# Mutational analysis of a minibinder against a formaldehyde-activating enzyme

The target was a bacterial glutathione-dependent formaldehyde-activating enzyme.

Target sequence: MASTTGGCLCGAARYRLTEAPTSYGACHCGMCRRWSGGIELGVQVMPGGITWEADETVETYASSVWAERGFCRTCGSNLFWRLTAEGPMQGMMSLSAGSLDDMSGLLFDTEVYIDAKPDSHAFAGERKRMTEADVMAMVNAGGAP

Starting binder sequence: SQAETLRRIINIFKNKGSEEEKEALRKEIEESGNKKALFFFDAFNKAPPELLPIYFIIAYIFLVASEEARQ

In silico complex, binder last:
Amino acid sequence: MASTTGGCLCGAARYRLTEAPTSYGACHCGMCRRWSGGIELGVQVMPGGITWEADETVETYASSVWAERGFCRTCGSNLFWRLTAEGPMQGMMSLSAGSLDDMSGLLFDTEVYIDAKPDSHAFAGERKRMTEADVMAMVNAGGAP
Amino acid sequence: SQAETLRRIINIFKNKGSEEEKEALRKEIEESGNKKALFFFDAFNKAPPELLPIYFIIAYIFLVASEEARQ
């Protein structure tokens, strides 16, 4: 069973989730690849789903006009992508799954932007894989072709 | 499914569905017990219009992808 607690490598940044996560996904997009140095594995956290018990070292980088990425400035651990745009979804977060104290029992259930993945590797097993076109088709649902 | 539900939500907000159509869909979602879909419906309904495209992307990734993998 996955933990409700986690933090950075050095222990200076610590958080608690309101619910234990059950699954995680991979993002293969270029931004996630460059930011993580590999493959970003994320746990989705709803607004209000995380409480920081120690956050003095948590620093953010505004990665777009609507979102930021958080990391520990002491040890460099990547911690999250977070929506910053004001509105009802503000604070929606993809929490780096490796920051959990225990990932046991998490289901690896999705990969997004699979069309950006290098051909040199692949995760074993079956799961939902979405291309950029798949994401855009959903965003454009209800629009006339 | 979560994908079908989300498509219906996105369609109603993109096509400027009537308040009656929105309330009917909301009630259907609420009665189904689908709490995440209800959150996204209410978030879309309150959203500044310029944020809806990013909201749709986030909802798809957060709601649909995880649910479909469990099936």

All structures and binding outcomes below are computational predictions, and none came from an experiment.

Round 1. I54L+I57A scored about level with the starting design, which remained the template, the best design so far. In binder helix 4, Leu54 lay against target Trp66 as isoleucine had, while Ala57 only grazed target Val135 and Val139, where Ile57 had been seated. New contacts from binder Lys14 to target Gly142 and binder Leu51 to target Trp66 may have offset that loss.

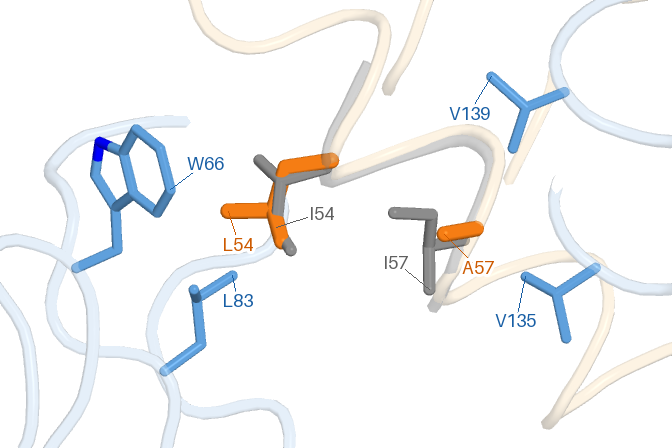
I54L+I57A beside target Trp66, Leu83, Val135 and Val139, with old side chains in gray, new ones in orange and target residues in blue. Dashes in these pictures mark polar contacts in a single prediction; a bond that most other predictions lack is treated as absent in the text.

Round 2. N15H made no clear difference to predicted binding and was not kept. Asn15, in binder helix 1, had brushed target Gly142, whereas histidine met target Gly143 and hydrogen-bonded to its backbone. This glycine-rich tail is probably flexible, which could limit the value of such a bond.

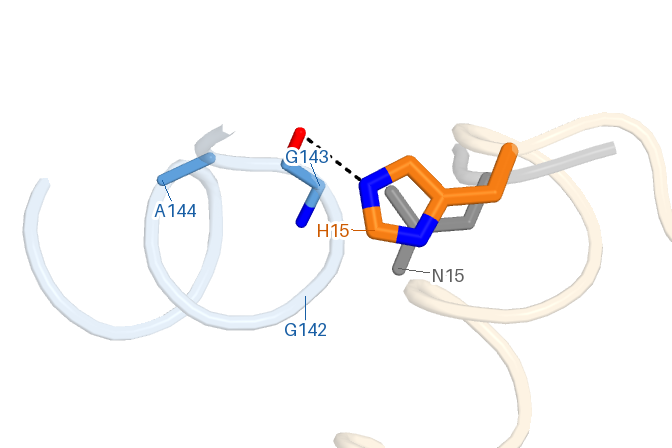
N15H beside target Gly142, Gly143 and Ala144.

Round 3. K14R scored about the same as the template, which stayed unchanged. Binder Lys14, also in helix 1, had hydrogen-bonded to the backbone of target Val139 and Asn140. Arginine kept the positive charge but only skimmed this stretch, suggesting that those bonds contributed little.

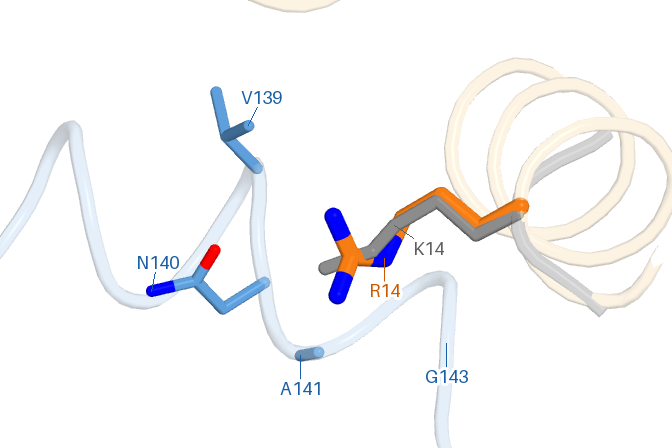
K14R near target Val139, Asn140, Ala141 and Gly143.

Round 4. F40Y+K46E was more likely to bind, by the model, and became the template. In binder helix 3, Tyr40 preserved the ring's contacts with target Met89 and Met92 but gave up Met46, and Glu46 largely withdrew from target Pro88, where lysine had rested. These reduced contacts did not explain the gain, and neither mutation was tested alone.

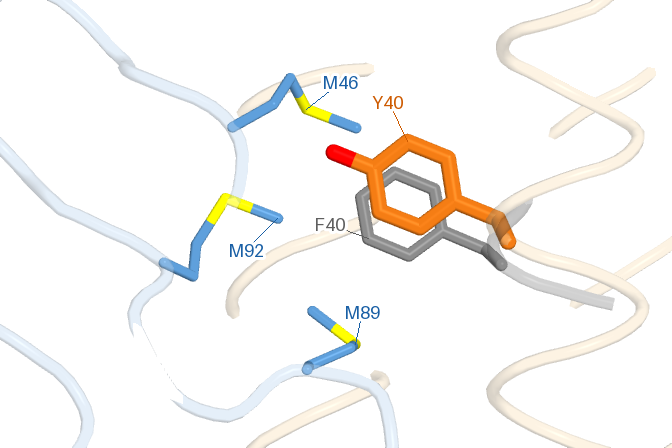
F40Y with target Met46, Met89 and Met92.

Round 5. On the new template, K14R again left the score essentially unchanged and was set aside. Here binder Lys14 had bonded to the backbone of target Ala137 and Gly143 and lain along Asn140 and Ala141. Arginine kept the contact with target Ala141 and bonded to the Met138 backbone instead, apparently an even exchange.

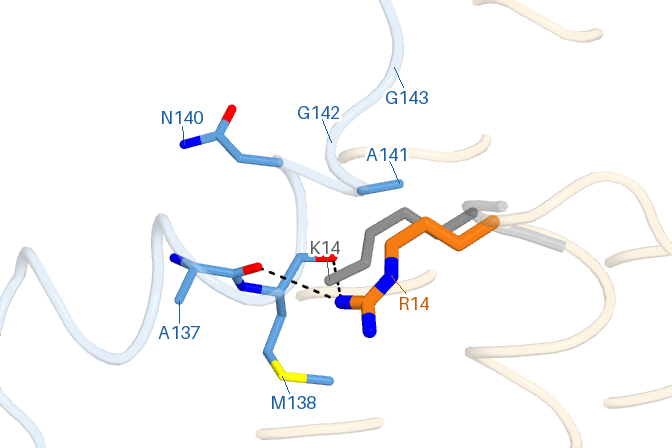
K14R alongside target Ala137, Met138 and Asn140 through Gly143.

Round 6. F62L scored far below the template and was discarded. Both side chains reached target Gln44 from binder helix 4, but target Met89 lost its contact with binder Ile58 and gained one with binder Phe44. The broad aromatic ring may have supported the surrounding packing in a way that the smaller leucine could not.

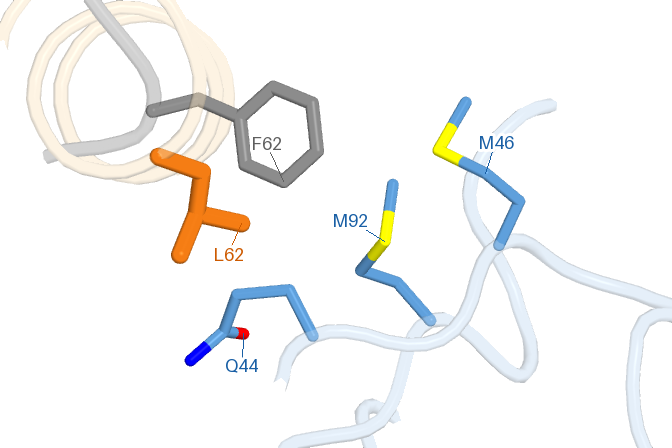
F62L with target Gln44, Met46 and Met92.

Round 7. By the model, A65G was about as likely to bind as the template, which was retained. Ala65, in binder helix 4, had only light contact with target Thr110, and glycine sat just as loosely near target Asp109, Thr110, Lys128 and Met130. The methyl group appeared dispensable.

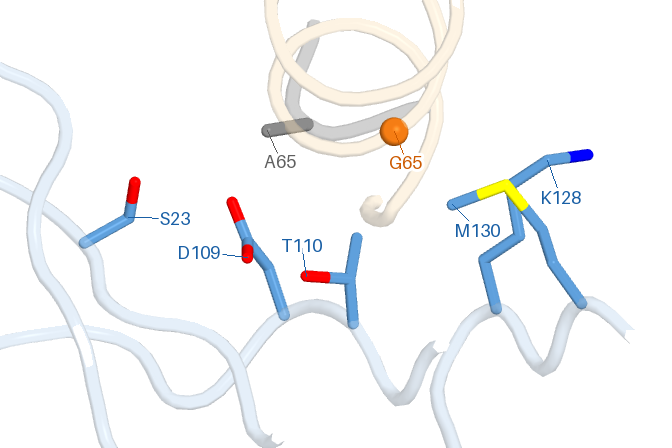
A65G near target Asp109, Thr110, Lys128 and Met130.

Round 8. Y55F+V64Q+A65L was far less likely to bind, by the model, and was dropped. The variant could not be placed reliably on the target. In the template's helix 4, Tyr55 had rested on target Pro88 and Met89 and bonded to the Met89 backbone, while binder Val64 had no consistent partner and binder Ala65 grazed target Thr110. Loss of the tyrosine hydroxyl, a polar glutamine or crowding by leucine could each have contributed.

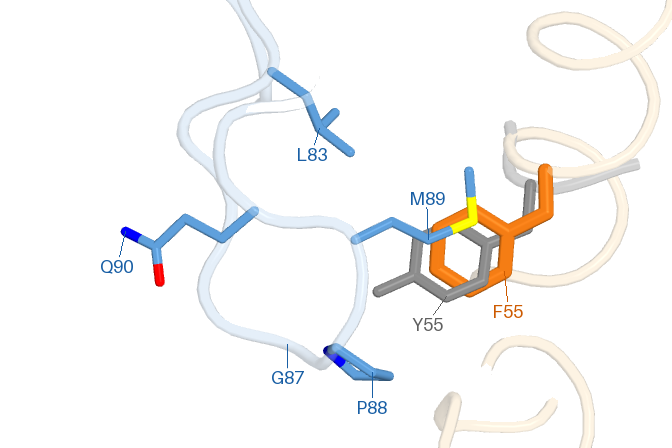
Y55F, with the variant overlaid on the earlier design's pose, near target Leu83, Pro88, Met89 and Gln90.

Round 9. P53A+I58V fell below the template and was not carried forward. Binder Ile58, in helix 4, had spanned target Trp81, Leu83, Met89 and Met92, but the shorter valine reached only the methionines. Binder position 53 stayed at the fringe of target Val139. Poorer filling of the hydrophobic patch was a plausible cause, although removing the proline may also have mattered.

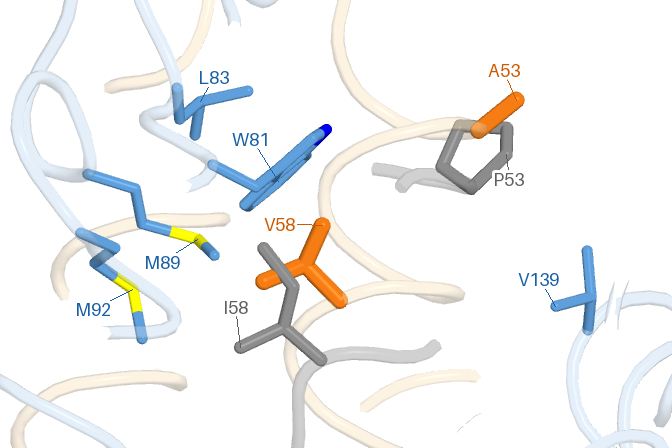
P53A+I58V with target Trp81, Leu83, Met89, Met92 and Val139.

Round 10. A47S+P53L scored far below the template and was rejected. Ser47, in a binder loop, remained marginal to target Pro88, and binder Leu53 engaged target Val139 more fully than proline had. However, binder Tyr55 left target Pro88 and moved its backbone hydrogen bond from target Met89 to Glu86. Changes around the start of helix 4 may thus have unseated the tyrosine.

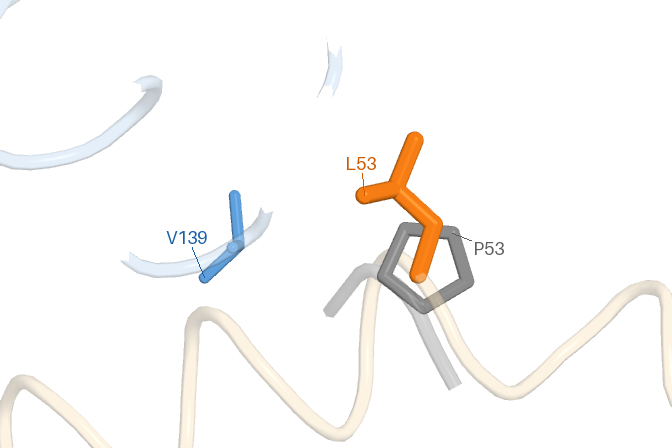
P53L beside target Val139.

Round 11. E46N scored on a par with the template, so glutamate stayed. Either residue at this binder position only brushed target Pro88. The negative charge introduced in round 4 therefore seemed unnecessary.

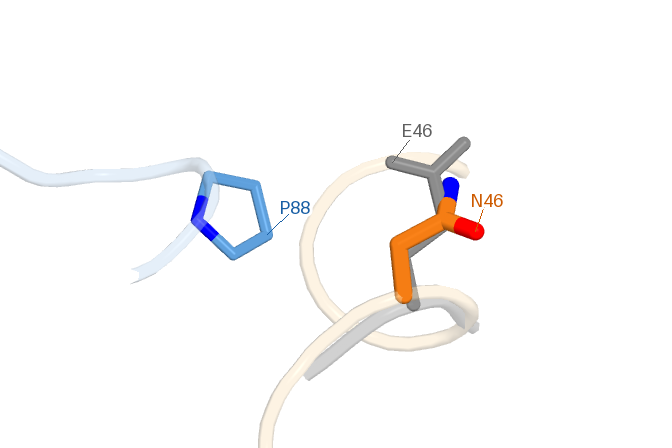
E46N beside target Pro88.

Round 12. Y40R made the design far less likely to bind, by the model, and was discarded. Binder Tyr40 had lain against target Met89 and Met92, whereas no dependable arrangement was found with arginine. Methionines pair well with aromatic rings, and a charged group was probably costly to bury among them.

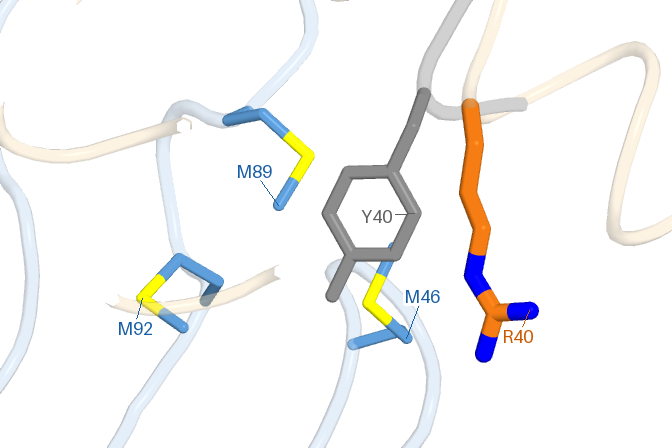
Y40R with target Met46, Met89 and Met92.

Round 13. L6A+K14R+I29V scored above the template and replaced it. Binder Arg14 bonded to the backbone of target Ala137, Met138 and Asn140, where lysine had bonded to Ala137 and Gly143. Binder positions 6 and 29, in helices 1 and 2, had no lasting target contact before or after. Elsewhere, binder Lys36 gained a hydrogen bond to target Gln44, binder Ile58 lost target Met92, and binder Arg7 approached the similarly charged target Lys128. Because K14R alone had twice been neutral, the smaller side chains may have helped by letting the helices settle differently, but no mutation could be credited individually.

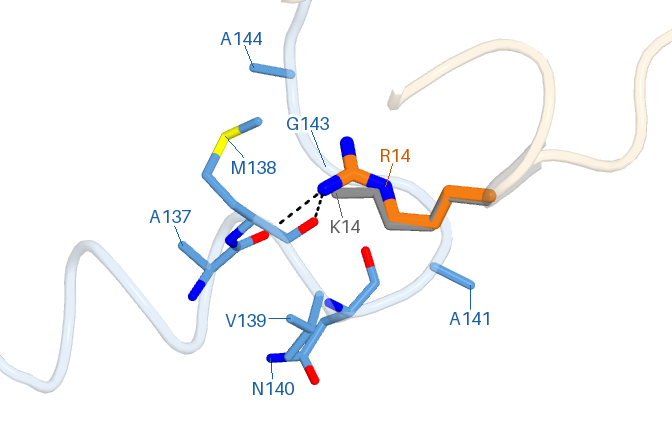
K14R alongside target Ala137 through Ala141, Gly143 and Ala144.

Round 14. With S66E+R70K, the design was less likely to bind, by the model, and the template stood. Near the end of binder helix 4, Ser66 had hydrogen-bonded to target Asp109 and binder Arg70 to target Ser23. Neither bond survived, and the new glutamate may also have been repelled by the aspartate.

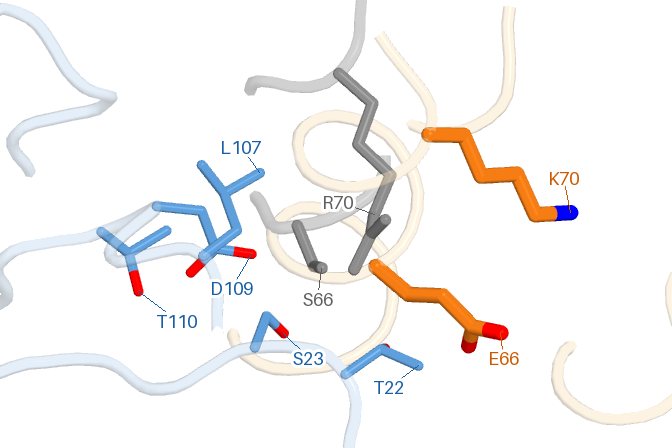
S66E+R70K near target Ser23, Asp109 and Thr110.

Round 15. I10F+R14H+I61E came in far below the template and was dropped. Binder Phe10 lost the contact that isoleucine had made with target Met138, and of arginine's backbone bonds, binder His14 retained only that to target Met138. Binder Glu61 still met target Val112, but put a charge where isoleucine had offered a nonpolar surface. Any of these changes could have been harmful.

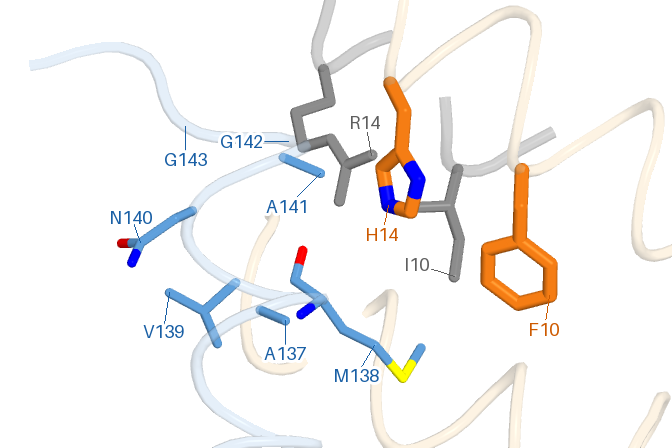
I10F+R14H alongside target Ala137 through Gly143.

Round 16. The model found F39E far less likely to bind, and phenylalanine was kept. Phe39, in binder helix 3, had covered target Met46, Pro47 and Met89, while the variant's position on the target was uncertain. Glutamate presumably failed to replace the ring's packing and was poorly suited to this nonpolar surface.

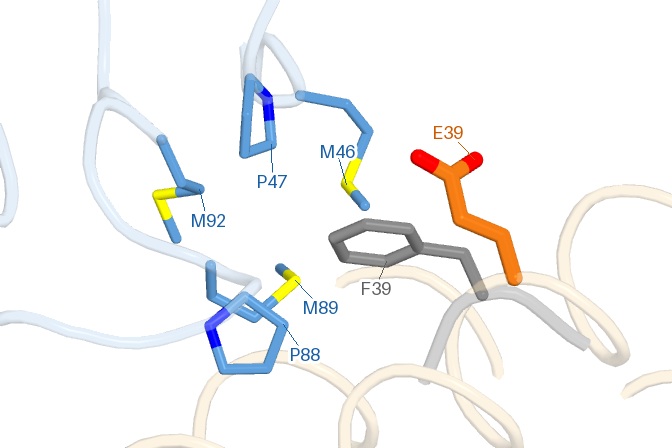
F39E with target Met46, Pro47, Pro88, Met89 and Met92.

Round 17. N15Y+I57F+A69Y scored below the template and was not adopted. Binder Tyr15 lost asparagine's backbone bond to target Gly142, and binder Phe57 kept target Val135 but lost Val139. Binder Tyr69 extended beyond alanine's partner, target Asp109, to reach Leu107, Arg127 and the Glu126 backbone. The added contacts evidently did not outweigh the combined costs of these bulkier residues.

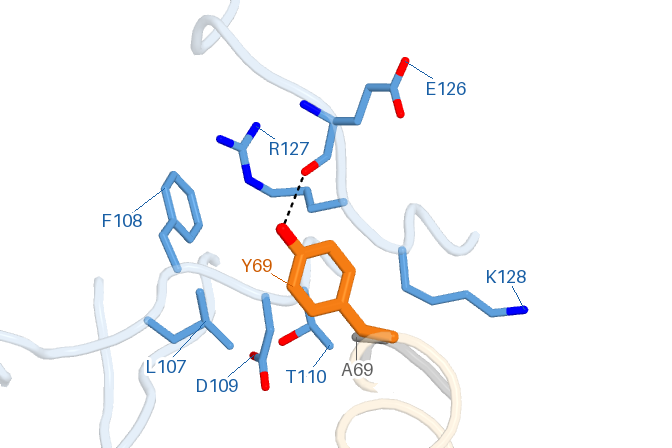
A69Y near target Leu107, Asp109, Glu126 and Arg127.

Round 18. S66P was more likely to bind, by the model, and became the template. Binder Pro66 exchanged serine's hydrogen bond to target Asp109 for packing against target Thr110, and binder Glu68 settled against target Lys128. Proline usually disrupts helices, but this close to the chain's end it may have shaped the last turn to fit the target.

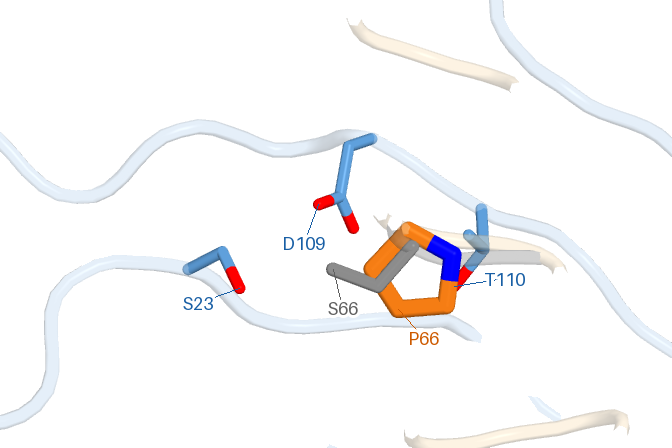
S66P near target Ser23, Asp109 and Thr110.

The best design overall came from round 18. It carried L6A+K14R+I29V+F40Y+K46E+S66P, scored far above the starting design and had a confidently predicted interface.

Final binder sequence: SQAETARRIINIFRNKGSEEEKEALRKEVEESGNKKALFYFDAFNEAPPELLPIYFIIAYIFLVAPEEARQ

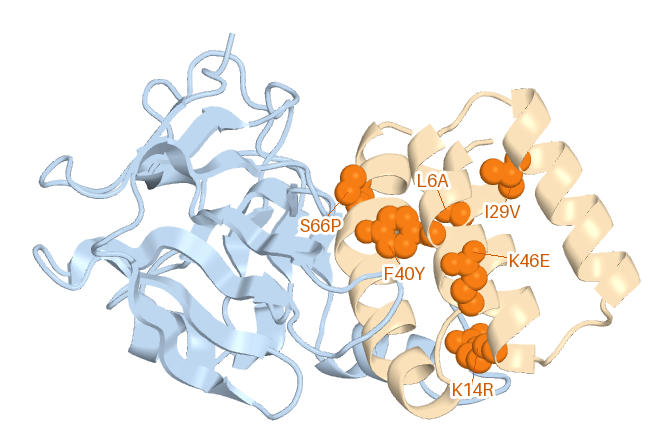
The whole final complex, with the target in pale blue, the binder in pale orange and side chains that differ from the start as orange spheres.

The predictions favored a binder that covered the target's nonpolar surface around Met46, Trp81, Pro88, Met89 and Met92 from helices 3 and 4. Single mutations gave the clearest support to aromatic rings at binder positions 39 and 40, and at 62 beside target Gln44. Combined mutations suggested, less directly, keeping binder Ile10, Pro53, Tyr55, Ile58 and Ile61. Toward the edges, the model preferred proline at binder position 66, while Arg14, facing the backbone of the target's tail, accompanied a gain only alongside Ala6 and Val29.

Binder positions 15, 46, 54, 57 and 65 tolerated some substitutions without benefit. The predictions argued against charged residues in place of the rings at 39 and 40 and against leucine at 62. More tentatively, they disfavored a shorter side chain at 58 and acidic ones at 61 or 66. Added bulk or an extra hydrogen bond did not reliably improve predicted binding.